The target was a bacterial PIN domain-containing protein.

Target sequence: MRLLLDTHFAFWWQTGDPRVTDEVRHLVEAAGEVLVSRVSLWELTIKAGLGKIRIDLPVFAEQVEAMGFAWLPIENAHILKLADLPAFDDHRDPFDRLLVTQSLSEPLILLTVDRKLARYGSTIRVI

Starting minibinder sequence: SKLQLGKALLILFEELLPYFKDDLVEGRAFLAEKRAERKESGGTPEGVEGVAAGERRVALTKKYITETKALIKAAKASIAYWEPIEAAQ

In silico complex, binder last:
């Protein structure tokens, strides 16, 4: 099973946040491959620059591979698929939408805490 | 292809522009809150720094909006340049 982590979850994992439950830890540890998207790094970089979060970005980036996760690059196909992605008035976050297109395109199971993302397709797993 | 890249970049930047426009609204509200806190506290170092942080956030978001608009324009120009070239094959 190949998993893609959403940005919140990837951040919580590295900080030891209790919102990552033991059940979710077992799911991630049992997966054949766990990926963190370059989209998430981009989102965190923007939010840190805006002062919305405090994060050591070089440490975050280094720890992805150190924890046994792999990077998912952004491909033209992921971006182009945004044009086909349904629009919802109550969900327009471009970073989440791009993670969704990566999930649909590869495919990868996107692990997310955001129930609104389940509307996009069967590869979205709300936790 | 150059045409496919231009199209992908246009889509991406058109997705990002409203995100930054929304963040400017949020940033201005944050700055207004920090200015009120500084006035209430009589200008403590914490109040001064809170305003400075709000000013940096608003300035950076404005820069991102300006840059995203320029990138949209550049992507459109690139598409207009490459579309007839690739169609002539």
């Amino acid at each position: 099973m190949r998993l893609l982590l959403d940005t919140h979850f990837a951040f919580w994992w590295q900080t030891g946040d209790p919102r990552v439950t033991d059940e979710v830890r077992h799911l991630v540890e049992a997966a054949g491959e766990v990926l963190v998207s370059r989209v998430s790094l981009w989102e965190l970089t923007i939010k840190a620059g805006l002062g919305k979060i405090r994060i050591d970005l070089p440490v975050f980036a280094e720890q992805v591979e150190a924890m046994g996760f792999a990077w998912l690059p952004i491909e033209n196909a992921h971006i182009l698929k945004l044009a086909d992605l349904p629009a919802f008035d109550d969900h327009r976050d471009p970073f989440d939408r791009l993670l969704v297109t990566q999930s649909l395109s590869e495919p990868l199971i996107l692990l997310t805490v955001d129930r609104k993302l389940a509307r996009y397709g069967s590869t979205i797993r709300v936790i | 292809s150059k045409l496919q890249l231009g199209k992908a970049l246009l889509i991406l930047f058109e997705e990002l522009l409203p995100y930054f426009k929304d963040d400017l609204v949020e940033g201005r509200a944050f700055l207004a809150e920090k200015r009120a806190e500084r006035k209430e506290s009589g200008g403590t170092p914490e109040g001064v720094e809170g305003v400075a942080a709000g000013e940096r956030r608003v300035a950076l978001t404005k820069k991102y909006i300006t840059e995203t608009k320029a990138l949209i324009k550049a992507a459109k120009a690139s598409i207009a340049y490459w579309e007839p070239i690739e169609a002539a094959q």

All structures and outcomes described here were predicted by computation, and none was measured in an experiment.

The first mutant carried P18D, replacing a proline in the binder's first helix that had no lasting contact with the target. Once P18D was introduced, the design became a tighter binder in the prediction. D18 formed a salt bridge with target R92, a plausible source of the gain, although hydrophobic contacts along the helix also rearranged. This mutant became the incumbent, the best design so far and the parent of subsequent mutants.

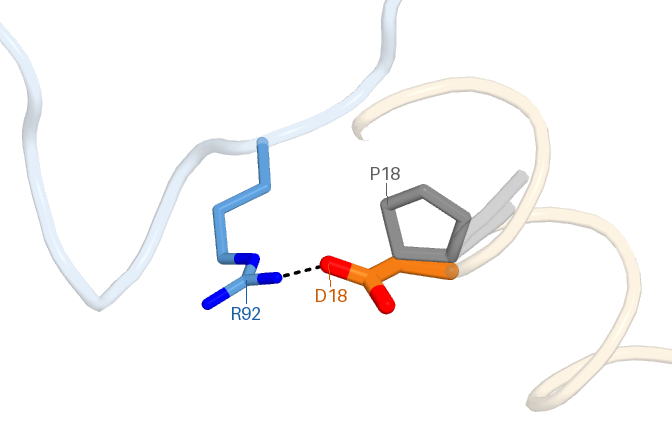
P18D beside target R92, with the old side chain in gray, the new one in orange and the target in blue. The close-ups each come from a single predicted structure, whose polar contacts are dashed; the text follows the consensus of the predictions, so the two can differ.

In L9T+R57F, the original leucine rested on target I79, while the arginine, in the second helix, lay against target L50 and the like-charged K52. Where these substitutions were made, predicted affinity slipped. T9 only grazed I79, and F57 still met L50 and K52. Lost hydrophobic packing may have outweighed any relief of charge repulsion, but the two effects could not be separated.

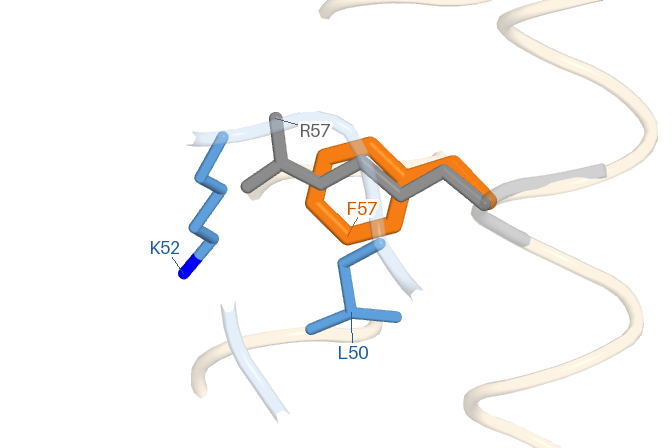
R57F with target L50 and K52.

T61L replaced a second-helix threonine that just brushed target L50. With the binder thus modified, its computed affinity rose. L61 packed against L50, suggesting that a longer, nonpolar side chain suited this surface. Binder R57 also gained a hydrogen bond to the L50 backbone and moved its charge away from target K52, while the D18 salt bridge lapsed. T61L was carried forward.

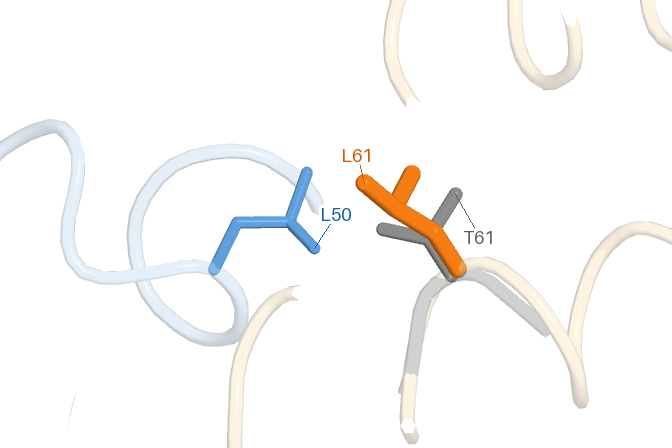
T61L with target L50.

E15L+L16F altered neighbors in the first helix: E15 formed a salt bridge with target R97, and L16 lay against target W42, P94 and F95. When this pair was introduced, what the model showed was essentially steady binding. L15 touched target R92, P94 and R97, and F16 kept the partners of L16. Binder D18 regained its salt bridge, but F20 lost contact with target I46. Gains and losses may have canceled, and the incumbent stayed.

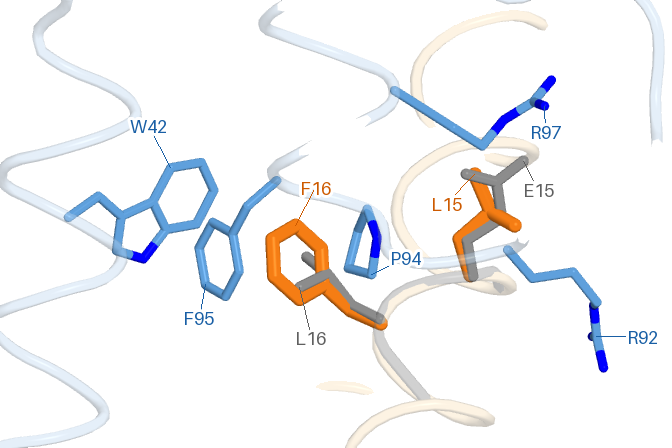
E15L+L16F among target W42, R92, P94, F95 and R97.

Y19V exchanged a first-helix tyrosine that covered target P94 and F95. Introducing it gave a large decline in predicted binding. V19 reached P94 but not F95, so the short, branched side chain was probably a poor stand-in for a broad ring on this hydrophobic patch.

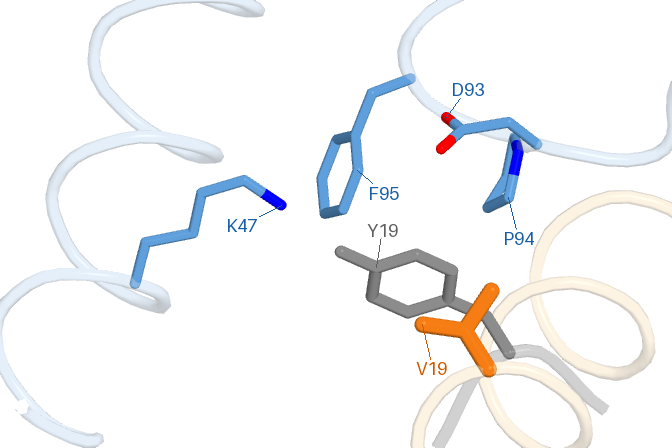
Y19V near target K47, D93, P94 and F95.

G47A+A77P changed second-helix residues that had no persistent contact with the target. Once both were in place, the modeled binder was neither appreciably tighter nor weaker. The new residues also stayed out of the interface, which may explain the indifference, although proline often disturbs a helix. Neither was retained.

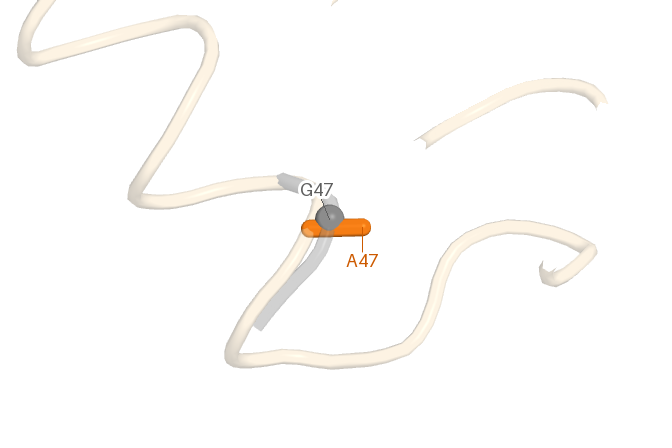
G47A, with no target residue near enough to be drawn.

E14N+E15L replaced one glutamate with no regular target partner and another that paired with target R97. Where this change was made, predicted affinity was roughly preserved. N14 found no partner, L15 again lay against target R92, P94 and R97, and the D18 salt bridge returned. These contacts apparently compensated for the lost ion pair at binder position 15, without displacing the incumbent.

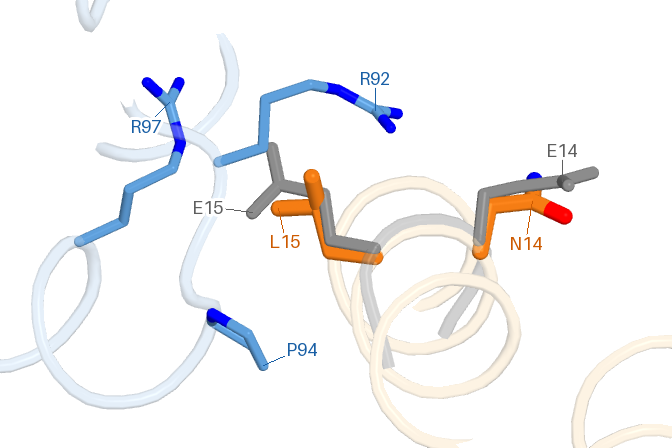
E14N+E15L with target R92, P94 and R97.

E15W+R57L replaced the same partner of target R97, together with the arginine that touched target L50 and hydrogen-bonded to the backbone of L50 and G51. Through this modification, computed affinity fell sharply. W15 contacted target A87, R92 and R97, L57 touched L50 without the hydrogen bonds, and binder L12 parted from target L98. The bulk of tryptophan, the missing hydrogen bonds or both could have been responsible.

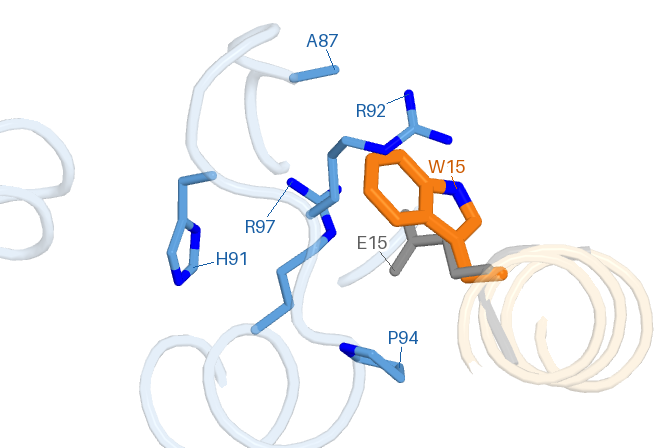
E15W among target A87, H91, R92, P94 and R97.

Y64R replaced a second-helix tyrosine that leaned on target I46. When it was introduced, what emerged was much looser predicted binding. R64 made no stable contact with the target. A flexible, charged side chain was probably ill suited to the nonpolar isoleucine that the ring had covered.

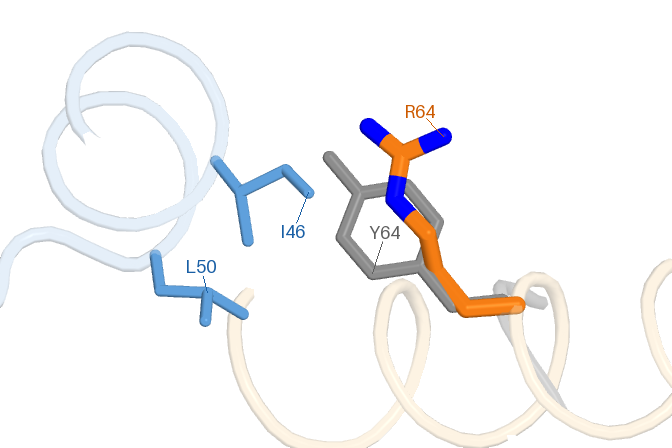
Y64R with target I46 and L50.

In F20V+R57A, the original first-helix phenylalanine touched target I46, and the arginine engaged the backbone of target L50 and G51. Introducing the pair brought a steep decline in predicted binding. The mutant could not be placed reliably on the target, so its contacts were unknown. Shortening both side chains plausibly removed packing and hydrogen bonding together, but neither could be blamed alone.

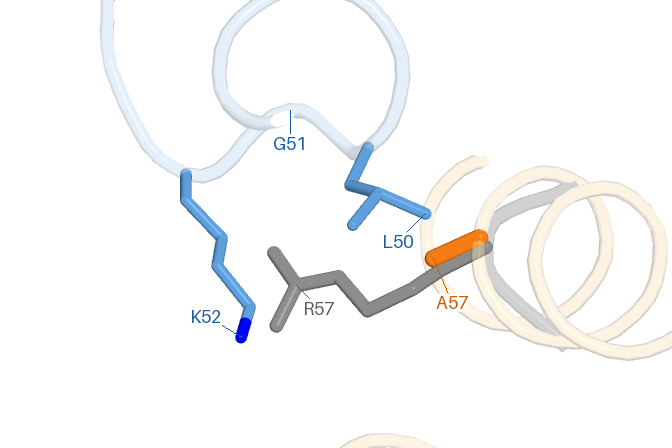
R57A, overlaid on the incumbent's pose, with target L50, G51 and K52.

Y64W put tryptophan in place of the tyrosine beside target I46. Once it was introduced, the design became a weaker binder in the model. Yet W64 touched both I46 and L50 of the target, and binder D18 regained its salt bridge. The contacts did not explain the loss, and a larger ring with a wider reach was evidently no guarantee of a better fit.

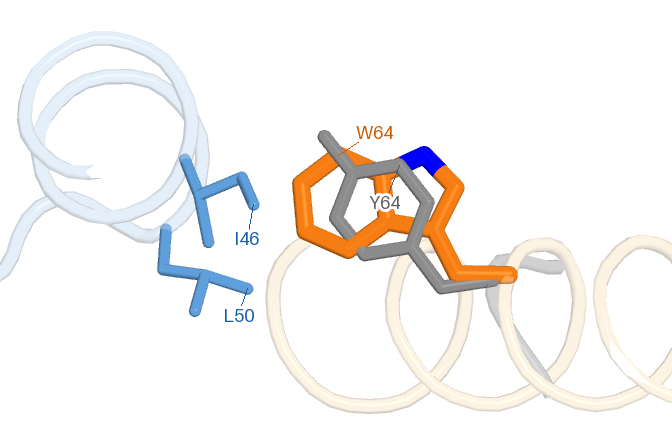
Y64W with target I46 and L50.

A8I+R57N changed a first-helix alanine nestled against target I79 and L80, along with the arginine bonded to the target backbone at L50 and G51. Where these substitutions were made, predicted affinity dropped greatly. No trustworthy arrangement of the complex emerged. Isoleucine may have crowded the alanine's site, or asparagine may have been too short to reach the backbone.

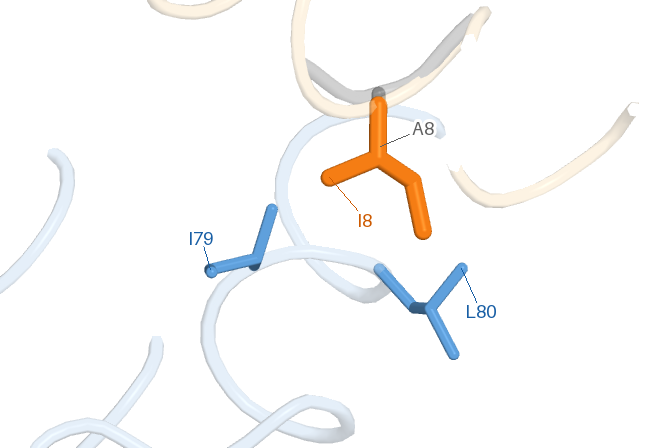
A8I, overlaid on the incumbent's pose, with target I79 and L80.

A8Y+Y64L replaced the alanine against target I79 and L80 and the tyrosine against target I46. With the binder modified in this way, its expected affinity fell far below the incumbent's. Its position on the target was again uncertain. Crowding at binder position 8 would fit both larger residues tried there, but each came with a substitution at another contact position, so the explanation remained tentative.

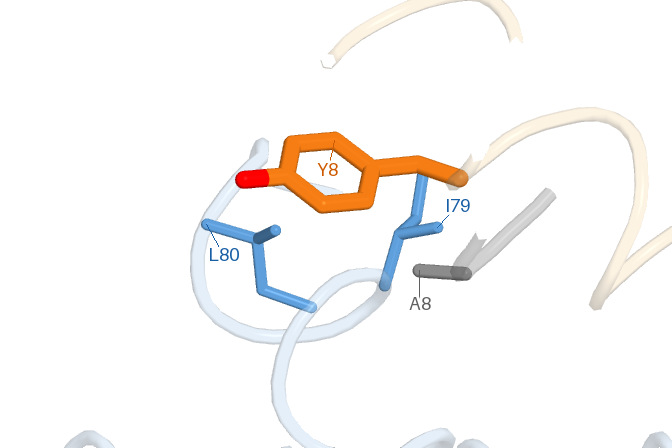
A8Y with target I79 and L80.

D22E lengthened a first-helix aspartate that had no sustained target contact in the incumbent. When it was introduced, what the prediction showed was about the same binding. Both E22 and D18 of the binder formed salt bridges with target R92. Such pairs may have added little because water competes for exposed charges. The incumbent kept D22.

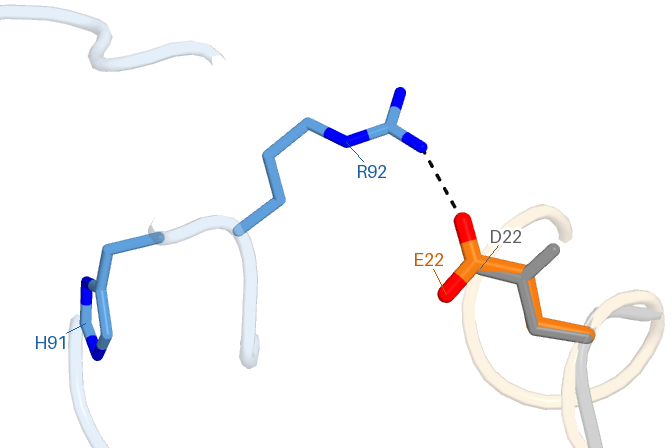
D22E with target H91 and R92.

D23E+E67Q changed a first-helix aspartate paired with target K52 and a second-helix glutamate with no consistent target contact. Introducing them gave an improvement in predicted binding. E23 kept the K52 salt bridge, Q67 remained unengaged, and binder D18 paired with target R92 again. The longer reach of E23 or the removal of a charge at position 67 might have helped, but neither was tested alone. Both passed into the new incumbent.

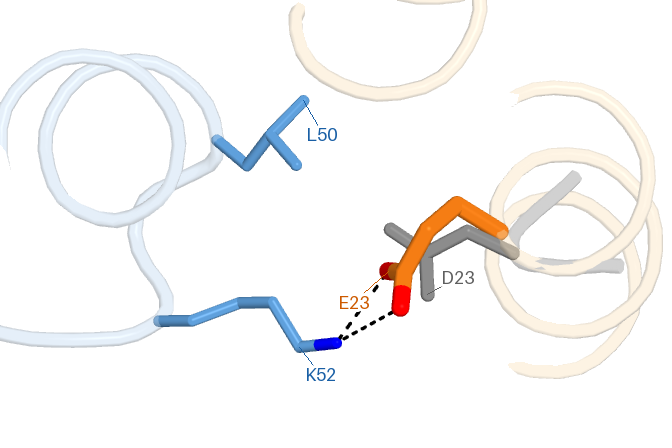
D23E with target L50 and K52.

F20N replaced the phenylalanine that rested on target I46. Once it was introduced, the design became a far weaker binder by prediction. N20 held no steady contact, and a new one between binder Y19 and target D93 did not make up the difference. The result suggested that I46 needed a large hydrophobic partner here, consistent with the earlier mutant containing F20V.

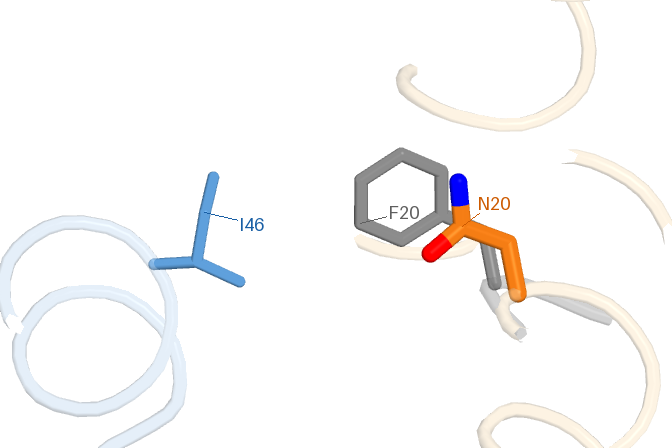
F20N with target I46.

R57Y exchanged the arginine that lay against target L50 and hydrogen-bonded to its backbone. Where this substitution was made, computed affinity plunged. Y57 packed against target L50 and K52, and binder Y64 also reached L50, but the hydrogen bond was gone. This mutant isolated position 57 and implied that packing alone could not replace arginine, in keeping with the losses in every double mutant that removed it.

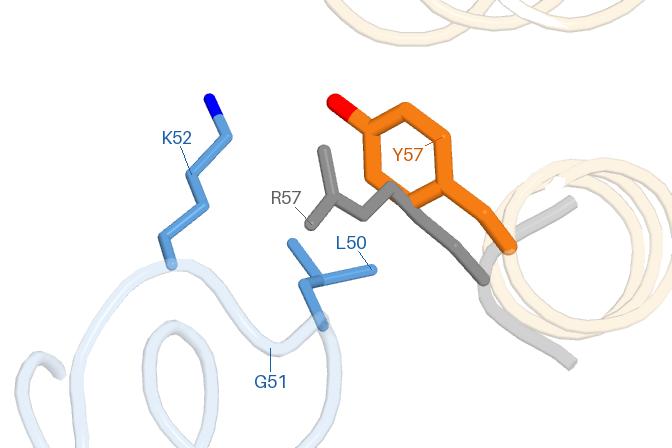
R57Y with target L50, G51 and K52.

Y19L placed leucine where tyrosine had covered target P94 and F95. Through this modification, the binder's predicted affinity fell. L19 still touched both residues, and binder E15 gained contact with P94. The loss was milder than valine had caused in an earlier incumbent, suggesting that reaching F95 mattered and that a flat aromatic ring fitted the proline and phenylalanine better than an aliphatic chain did.

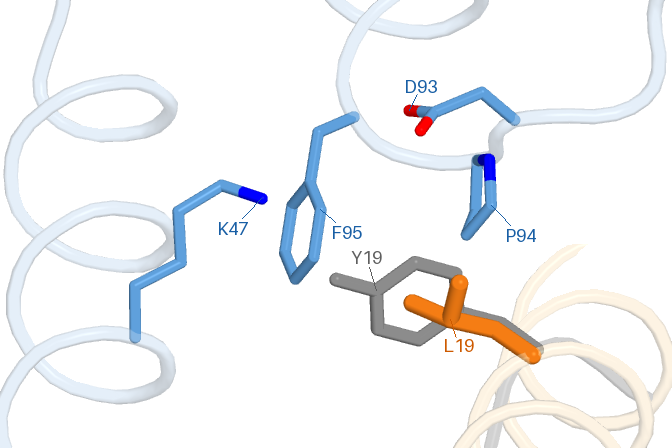
Y19L near target K47, D93, P94 and F95.

The best design overall was P18D+D23E+T61L+E67Q. It was predicted to bind far better than the starting design, and its interface was modeled with confidence.

Final sequence: SKLQLGKALLILFEELLDYFKDELVEGRAFLAEKRAERKESGGTPEGVEGVAAGERRVALLKKYITQTKALIKAAKASIAYWEPIEAAQ

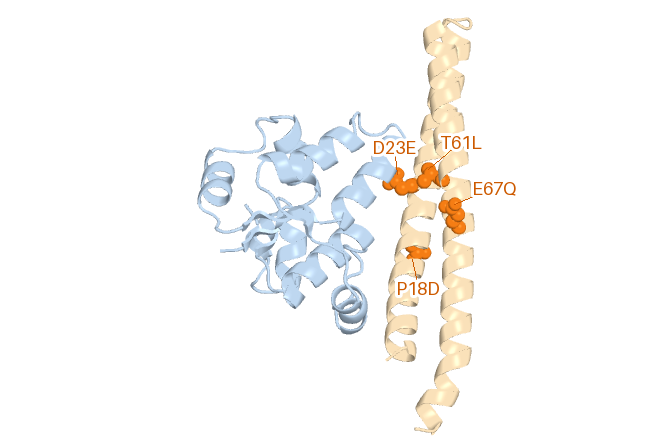
The final complex, with the target in pale blue, the binder in pale orange and the side chains changed from the start as orange spheres.

The predictions favored a hydrophobic face built from both binder helices. Y19 covered target P94 and F95, with L16 alongside also reaching target W42. Binder F20 and Y64 supplied aromatic rings for target I46, and leucine served better than threonine at position 61, joining L60 against target L50. Arginine was preferred at position 57, where it could both pack against L50 and bond to its backbone. Binder L5, A8 and L9 met the patch around target I79 and L80, with a small residue at position 8 the safer, though unproven, choice.

Around this face, the predictions favored acidic side chains at binder positions 18 and 23, opposite target R92 and K52, although an extra salt bridge did not always help and position 15 accepted leucine as well as glutamate. The changes they argued against were smaller or more polar residues at binder positions 19 and 20, arginine or tryptophan at position 64, and the loss of R57.